# Nanobody substitutions at a loop-rich site on RecO

This site on the bacterial DNA repair protein RecO posed a problem of mixed chemistry. Much of it consisted of loops, where glycines and other small residues offered little side-chain surface, while the neighboring helices set hydrophobic groups beside charges of both signs.

Target sequence: MMAKAEGIIIRTTDYGETNKIVTLYTKEFGKIGLMARGAKKPKNTLSAVSHVLFYGLCLFSKGRGLGTLYQAETLNSFRTIREDIEKMGYAALILELTDRLTEEGQPTQGVFNLLRDILLLIEKGTDPAVLAAIYAMKMMPFAGISPELNKCVHCGNQHITYSFSISGGGFLCPNCQHTDEYALQLSPGVQKLLPIIKAVPLERLGKVSLKPKTIGEIESIIYAYYEQNAGIKLRSRHFLEQLSKFRTK

Starting nanobody: EVQLVESGGGLVQPGGSLRLSCAASGFFNISRWQIGWVRRAPGKGEELVARLIAAVDDTYYADSVKGRFTISADISKNTAYLQMNSLRVEDTAVYYCARVLGVSSSGYGLGIWGQGTLVTVSS

Here is the predicted structure of the unmutated complex.
Amino acid sequence: MMAKAEGIIIRTTDYGETNKIVTLYTKEFGKIGLMARGAKKPKNTLSAVSHVLFYGLCLFSKGRGLGTLYQAETLNSFRTIREDIEKMGYAALILELTDRLTEEGQPTQGVFNLLRDILLLIEKGTDPAVLAAIYAMKMMPFAGISPELNKCVHCGNQHITYSFSISGGGFLCPNCQHTDEYALQLSPGVQKLLPIIKAVPLERLGKVSLKPKTIGEIESIIYAYYEQNAGIKLRSRHFLEQLSKFRTK
Amino acid sequence: EVQLVESGGGLVQPGGSLRLSCAASGFFNISRWQIGWVRRAPGKGEELVARLIAAVDDTYYADSVKGRFTISADISKNTAYLQMNSLRVEDTAVYYCARVLGVSSSGYGLGIWGQGTLVTVSS
């Protein structure tokens, strides 16, 4: 009935003239929908907290269908993210992916901690593009599209050089390249980095920076992989692509 | 080259049980890719009956079959199963094994799928 949980608001929707429906992602209860009554009213206590990227401790009711949000106490405001349009763009991408890959009311082990820790690292100044790529790679199993990055996906043999087969779901050795005429040729750096990005524990991640060309190639592979193999096309990706056109080289 | 082959269909009385098998071959790897069972009955569209992501032990069942059907996999054989218990006449359909795209019960797509296996529940 009444529940209290640490959560992140991943989506909001206006409901009528005064209310919002918030989608809260929690560790214990997974993704849940909550009515935030009066959240659009300036003097209402919920108006300051009923926004995307809210992170804190929430008091709410659970029932069949839509619950009710009663109180929320901020644990981290993510001010650094909110003040930086690029960081906010990557946070939005991460939240959108989380929303698309989770089913309401079904907690998935480890997803909340991964989401929270990725956002905290962006807030602390770790490169948001790298962190978003790490998040997207680590979420691929939860989409049922885990890539093979340790051996050829076709013959199973290890090689020095691979291409990447989106349709085959992983690395493809030179002897098997005939099996996918659309396999992507990889720069040596990207070939090395893809399995690292998938496997790196966040607690072991230091300060990291990748060349723009390298992270761009990785991003292109990741999001084409999601689109082709999970049917997921992320709207936040378009915003980030438009934003990148204004960066100086 | 066919990637999914179903078997185990047949005629069974109401209340009976059947176990369907889906042998995956070629590049389809059940340990990495989501697989599911879809059925088509006369006069009805397709219905996603069950799906499994073995890597994270995530399952879904349609309300019409919850508590009666169980999806599972044997990773070493690259084979998925649908155990169907307490069968009813309305379970009569052609059952297809398929790659399921997406995780939402209301918004899924299908990739490759097999030829199907007929299940008839009749006294």
């Amino acid at each position: 009935m009444m529940a209290k949980a640490e959560g992140i608001i991943i989506r909001t929707t206006d409901y009528g003239e005064t209310n919002k429906i918030v989608t809260l992602y929690t560790k214990e209860f997974g993704k849940i929908g909550l009515m935030a009554r009066g959240a659009k009213k300036p003097k209402n206590t919920l108006s300051a907290v009923s926004h995307v990227l809210f992170y804190g401790l929430c008091l709410f009711s659970k029932g069949r269908g839509l619950g009710t949000l009663y109180q929320a106490e901020t644990l981290n405001s993510f001010r650094t993210i909110r003040e930086d349009i690029e960081k906010m763009g990557y946070a939005a991408l991460i939240l959108e992916l989380t929303d698309r890959l989770t089913e309401e009311g079904q907690p998935t082990q480890g997803v909340f901690n991964l989401l929270r820790d990725i956002l905290l690292l962006i807030e602390k100044g770790t490169d948001p593009a790298v962190l978003a790529a790490i998040y997207a790679m680590k979420m691929m199993p939860f989409a049922g599209i885990s890539p093979e990055l340790n051996k050829c996906v076709h013959c199973g043999n290890q090689h020095i050089t691979y291409s990447f087969s989106i349709s085959g779901g992983g690395f493809l050795c030179p002897n098997c390249q005939h099996t996918d005429e659309y396999a992507l040729q990889l720069s040596p750096g990207v070939q090395k980095l893809l399995p690292i990005i998938k496997a790196v524990p966040l607690e072991r991640l230091g300060k990291v920076s990748l060349k723009p060309k390298t992270i761009g190639e990785i991003e292109s592979i990741i999001y084409a992989y999601y689109e082709q193999n999970a049917g997921i096309k992320l709207r936040s990706r378009h915003f980030l692509e438009q934003l990148s056109k204004f960066r100086t080289k | 080259e066919v990637q999914l082959v179903e078997s185990g269909g047949g005629l069974v009385q109401p209340g009976g049980s059947l176990r369907l098998s889906c042998a995956a071959s070629g590049f389809f790897n059940i340990s990495r890719w989501q697989i599911g069972w879809v059925r088509r009955a006369p006069g009805k569209g397709e219905e996603l009956v069950a799906r499994l992501i073995a890597a994270v032990d995530d399952t879904y069942y349609a309300d019409s079959v919850k508590g009666r059907f169980t999806i599972s996999a044997d990773i070493s054989k690259n084979t998925a199963y649908l155990q169907m218990n307490s069968l009813r006449v309305e379970d009569t359909a052609v059952y297809y094994c398929a790659r399921v795209l997406g995780v939402s019960s209301s918004g899924y797509g299908l990739g490759i799928w097999g030829q199907g296996t007929l299940v008839t529940v009749s006294s």

Structures and outcomes alike were computed, by comparing predicted interfaces, and none was measured. Each candidate was made from and compared with the template, meaning the best design up to that point. Numbering runs sequentially along each chain and follows no antibody scheme.

## Arginine 99 to serine

Changing arginine 99 to serine in CDR3 lowered predicted affinity. The arginine had rested against the target's Asn229 and hydrogen-bonded to its backbone. Serine was probably too short to span that distance, although the model could not place this candidate reliably. The template kept Arg99.

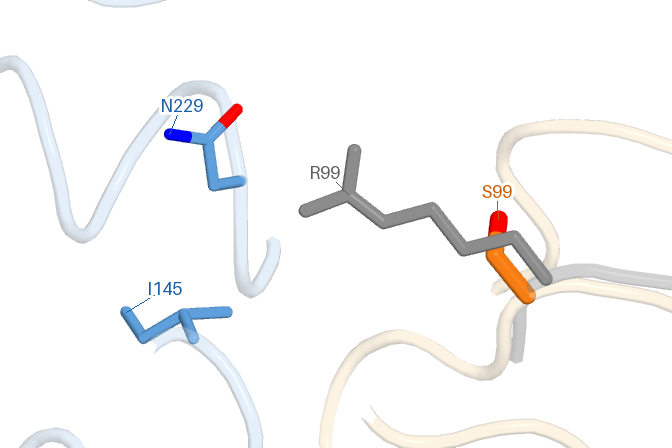
Arginine 99 to serine, with the old side chain in gray, the new one in orange and the target's Ile145 and Asn229 in blue. Only one of the repeated predictions is pictured each time, with dashes for its possible hydrogen bonds; a bond that most other predictions lack is treated as absent in the text.

## Tryptophan 33 to tyrosine

The substitution of tryptophan 33 to tyrosine in CDR1 brought a large predicted loss and was dropped. The indole had lain against the target's Ile145, Gly168 and Gly169. Glycines leave backbone exposed for a broad ring to cover, and tyrosine may have covered too little. No dependable pose emerged to confirm this.

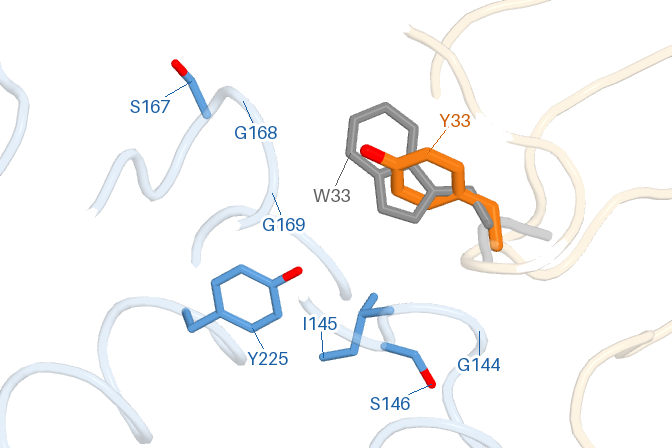
Tryptophan 33 to tyrosine, beside the target's Ile145, Gly168 and Gly169.

## Tryptophan 33 to histidine

A candidate changing tryptophan 33 to histidine was predicted to bind far more weakly. Its placement was also uncertain, but the losses with both smaller aromatics suggested that the target's Ile145 and nearby glycines needed the full indole surface. Trp33 stayed.

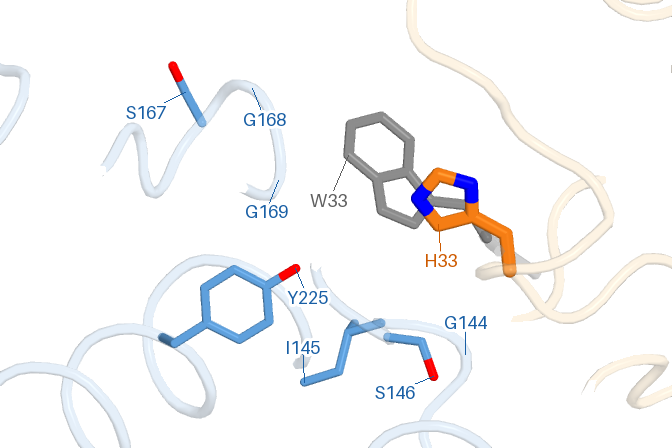
Tryptophan 33 to histidine, with target residues including Ile145, Gly168, Gly169 and Tyr225.

## Valine 56 to isoleucine

In CDR2, valine 56 to isoleucine was computed to be unfavorable and was set aside. Valine had made hydrophobic contact with the target's Pro141 and Phe142. Isoleucine offered similar chemistry with an extra carbon, so crowding was a plausible cause, though the modelled complex was too uncertain to show it.

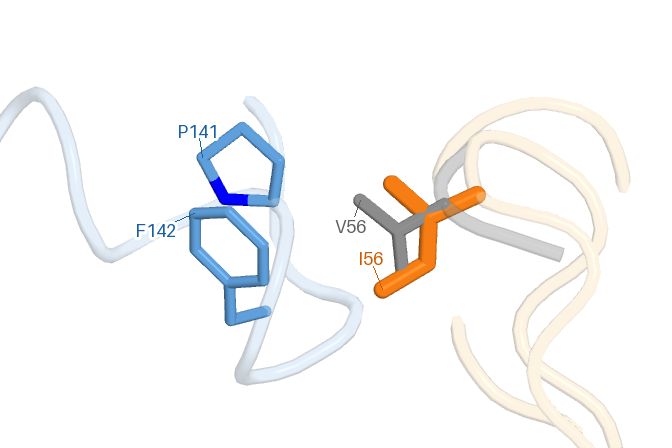
Valine 56 to isoleucine, next to the target's Pro141 and Phe142.

## Serine 104 to arginine

Changing serine 104 to arginine in CDR3 raised predicted affinity, and this candidate became the template. Serine had only grazed the target's Glu103. Arginine sat near the target's Lys31 and Arg100, where like charges would ordinarily repel, so the contacts did not explain the gain.

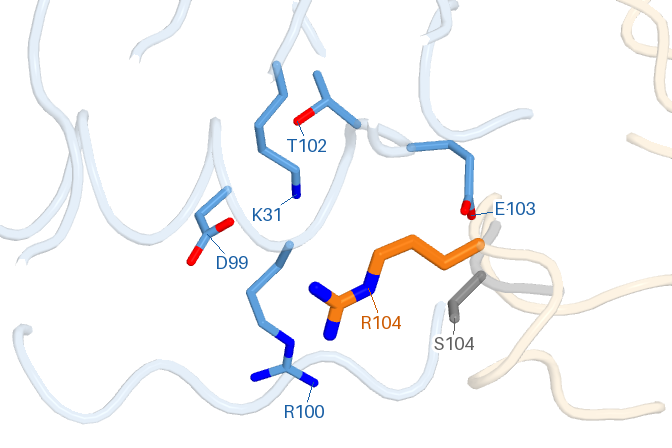
Serine 104 to arginine, among the target's Lys31, Arg100 and Glu103.

## Isoleucine 53 to tyrosine

The CDR2 substitution of isoleucine 53 to tyrosine left the nanobody far less likely to bind, by the model. Isoleucine had fitted against the target's Gly144. A long, rigid phenol may have found no room so near the backbone, but the candidate lacked a trustworthy pose. Ile53 was retained.

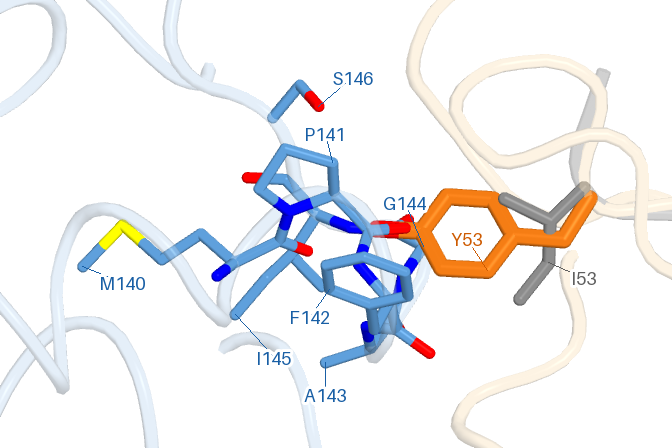
Isoleucine 53 to tyrosine, laid onto the earlier design's pose beside the target's Met140 through Ser146.

## Glycine 107 to aspartate

In CDR3, glycine 107 to aspartate gave a predicted gain and was carried forward. Glycine had made no consistent contact, whereas aspartate lightly touched the target's Arg100. Attraction between their opposite charges may have outweighed the accompanying loss of packing between the binder's Arg99 and the target's Asn229.

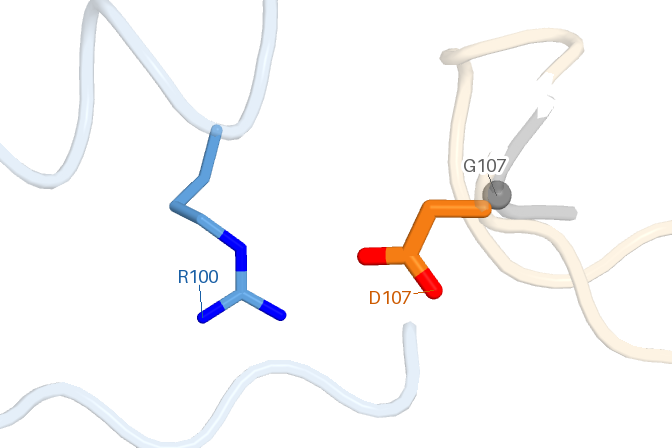
Glycine 107 to aspartate, with the target's Arg100.

## Arginine 32 to glycine

With arginine 32 changed to glycine in CDR1, predicted affinity was much lower. Arginine had paired backbone to backbone with the target's Ser146, hydrogen-bonded through its side chain to the backbones of Ser146 and Gly169, and packed against Ser146 and Glu148. Glycine merely skimmed the target's Gly144 through Ser146. Elsewhere, the binder's Phe27 gained contact with the target's Cys155, while its Arg99 lost the bond to the target's Asn229 backbone. Removing the side chain probably both stripped away an anchor and loosened the loop. The template kept Arg32.

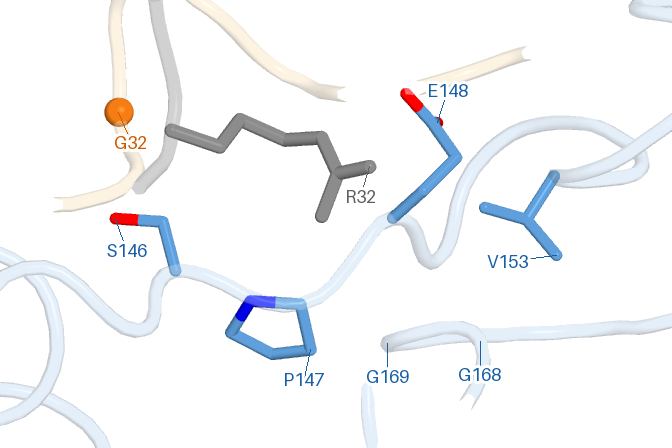
Arginine 32 to glycine, near the target's Ser146, Glu148 and Gly169.

## Aspartate 58 to lysine

A candidate changing aspartate 58 to lysine in CDR2 was predicted to bind more tightly and became the template. Aspartate had brushed the target's Gln106, and lysine made similarly faint contact with Gln106 and Thr108. The benefit may have been indirect: the binder's Arg51 gained a salt bridge with the target's Glu103, and its Arg99 again packed against the target's Asn229.

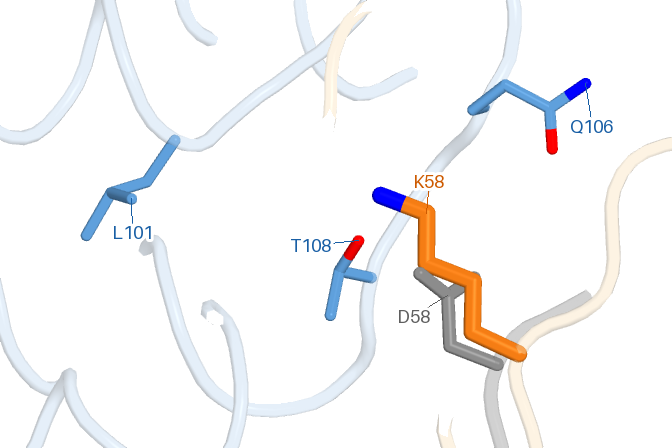
Aspartate 58 to lysine, alongside the target's Leu101, Gln106 and Thr108.

## Alanine 55 to glutamate and leucine 101 to lysine

Made together, alanine 55 to glutamate in CDR2 and leucine 101 to lysine in CDR3 were computed to be favorable, and both entered the template. Alanine had scarcely reached the target's Pro141 and Ser146, whereas glutamate packed against the proline and hydrogen-bonded to the serine. Lysine preserved leucine's contact with the target's Ala230, added packing on Asn229 and bonded to the backbone of Gln228. Each new side chain offered a carbon stem for packing and a polar tip for bonding, but neither could be credited alone.

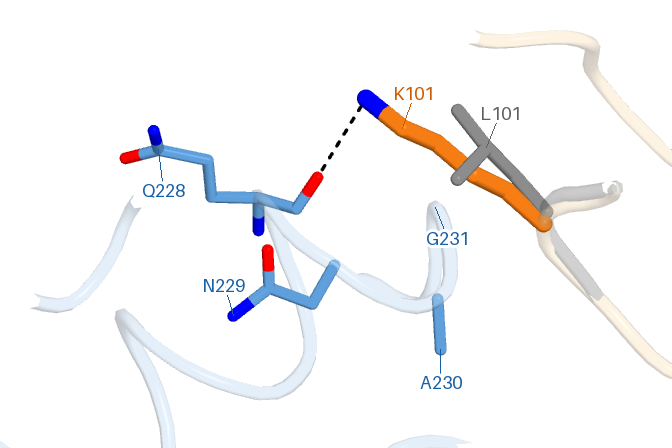
Leucine 101 to lysine, beside the target's Gln228 through Gly231.

## Glycine 102 to alanine

Changing glycine 102 to alanine in CDR3 produced a predicted loss, so glycine stayed. Its backbone had hydrogen-bonded to that of the target's Ala230, which alanine hardly touched. The binder's Arg104 also lost the packing it had by then made against the target's Arg100. The added methyl may have prevented a close approach or altered the loop's shape.

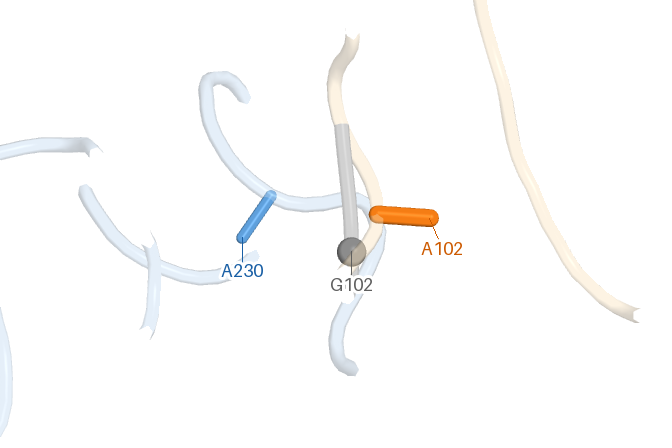
Glycine 102 to alanine, with the target's Ala230.

## Arginine 32 to isoleucine

The substitution of arginine 32 to isoleucine was predicted to weaken binding and was not kept. Isoleucine still lay against the target's Ser146, but lacked arginine's hydrogen bonds to Ser146 and Gly169 and its packing on Pro147 and Glu148. The binder's Phe27 also lost packing against the target's Val153 and Gly168, as did its Arg99 against Asn229. Taken with the glycine result, this suggested that hydrophobic bulk could not replace arginine's reach and hydrogen-bond donors.

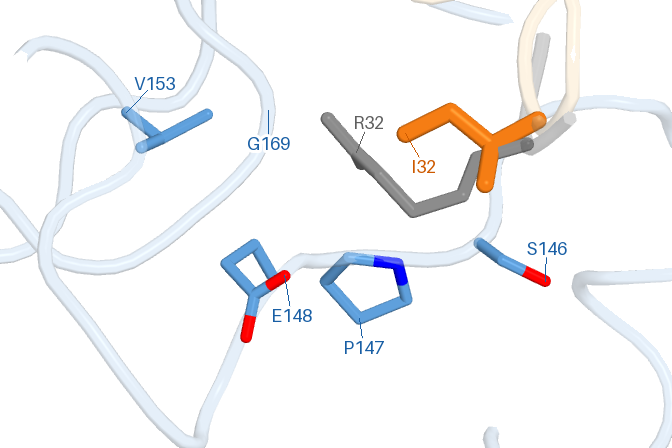
Arginine 32 to isoleucine, among the target's Ser146, Pro147, Glu148 and Gly169.

## Phenylalanine 27 to valine

In CDR1, phenylalanine 27 to valine left predicted affinity about the same, and the template kept Phe27. Both side chains rested on the target's Val153, His154 and Gly168, suggesting that this patch did not require an aromatic ring. The binder's Trp33 gained a hydrogen bond to the target's Ser146 backbone, while its Arg99 lost the bond to the Asn229 backbone, changes that may have offset each other.

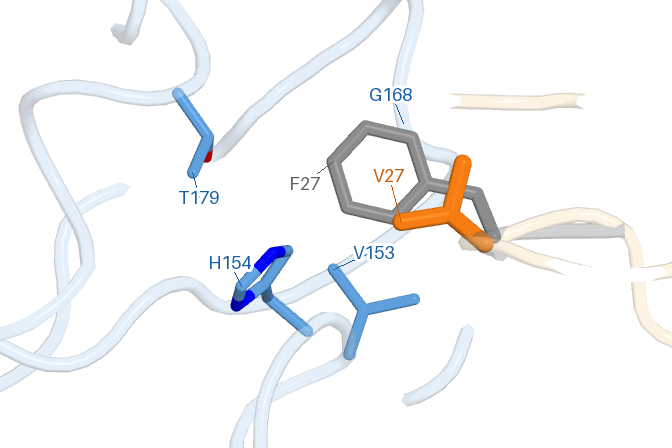
Phenylalanine 27 to valine, near the target's Val153, His154, Gly168 and Thr179.

## Glutamine 34 to valine

Changing glutamine 34 to valine in CDR1 made binding less likely, by the model. A backbone-to-backbone hydrogen bond with the target's Gly144 gave way to simple packing. The binder's Arg32 gained a salt bridge with the target's Glu148 but lost its backbone pairing with Ser146, and the binder's Phe27 lost packing on the target's Val153 and Gly168. Valine branches close to the main chain and may have shifted this whole stretch. Gln34 remained.

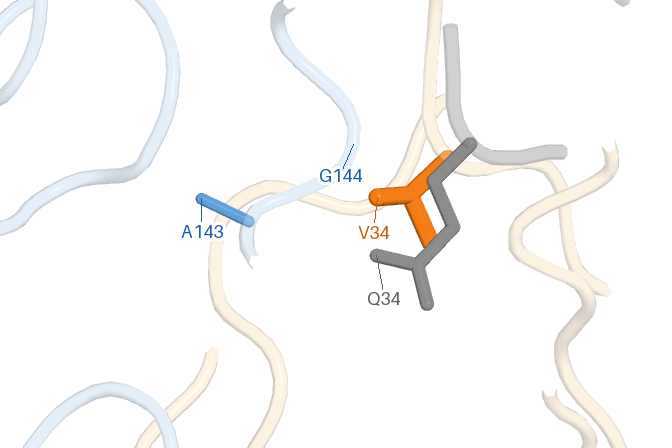
Glutamine 34 to valine, next to the target's Ala143 and Gly144.

## Glutamate 55 to valine and arginine 104 to lysine

A candidate combining glutamate 55 to valine with arginine 104 to lysine showed a large predicted loss, and neither substitution was adopted. Valine gave up the hydrogen bond to the target's Ser146 and only brushed that residue and Pro141. Arginine had packed against the target's Arg100 and Thr102, near the like charges of Arg11, Lys31 and Arg100. Lysine stayed near the target's Lys31, packed against Arg100 and Glu103, and bonded to the Asp99 backbone. The binder's Lys58 also gained a bond to the backbone of the target's Leu101. Losing glutamate's contacts was a plausible cause, but the two effects could not be separated.

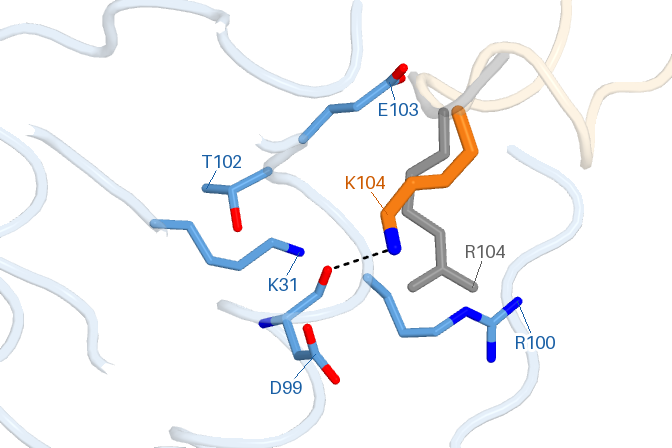
Arginine 104 to lysine, among the target's Lys31, Asp99, Arg100, Thr102 and Glu103.

## The combined substitutions

The best design carried alanine 55 to glutamate, aspartate 58 to lysine, leucine 101 to lysine, serine 104 to arginine and glycine 107 to aspartate. It was predicted to bind far more tightly than the starting nanobody. In its confidently modelled interface, Asp107 formed a salt bridge with the target's Arg100, and Lys58 hydrogen-bonded to the backbone of the target's Pro107.

Final nanobody: EVQLVESGGGLVQPGGSLRLSCAASGFFNISRWQIGWVRRAPGKGEELVARLIAEVDKTYYADSVKGRFTISADISKNTAYLQMNSLRVEDTAVYYCARVKGVRSSDYGLGIWGQGTLVTVSS

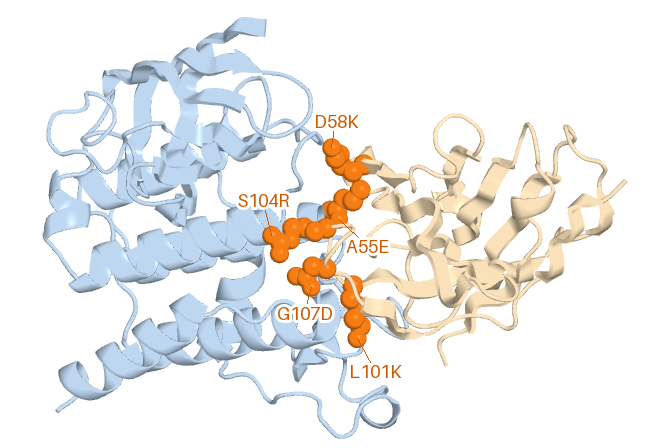
The whole final complex, with the target in pale blue, the binder in pale orange and the side chains that differ from the start as orange spheres.

## What the predictions favored

The predictions favored a binder that met RecO's exposed backbone closely. In CDR1, that meant Arg32 for long-reaching hydrogen bonds, Trp33 for broad packing and Gln34 for backbone pairing, all along the target's Gly144 through Ser146. Binder position 27 accepted either hydrophobic residue tested. In CDR2, compact Ile53 and Val56 suited the target's Pro141 through Gly144, while in CDR3, long Arg99 and minimal Gly102 suited the target's Asn229 and Ala230.

Around that core, the model preferred charged binder side chains: Glu55 and Lys101 as a pair, Asp107 facing the target's Arg100, and, for less clear reasons, Lys58 and Arg104. It disfavored shrinking binder positions 32, 33 or 99, enlarging 53, 56 or 102, placing valine at 34, and combining Val55 with Lys104.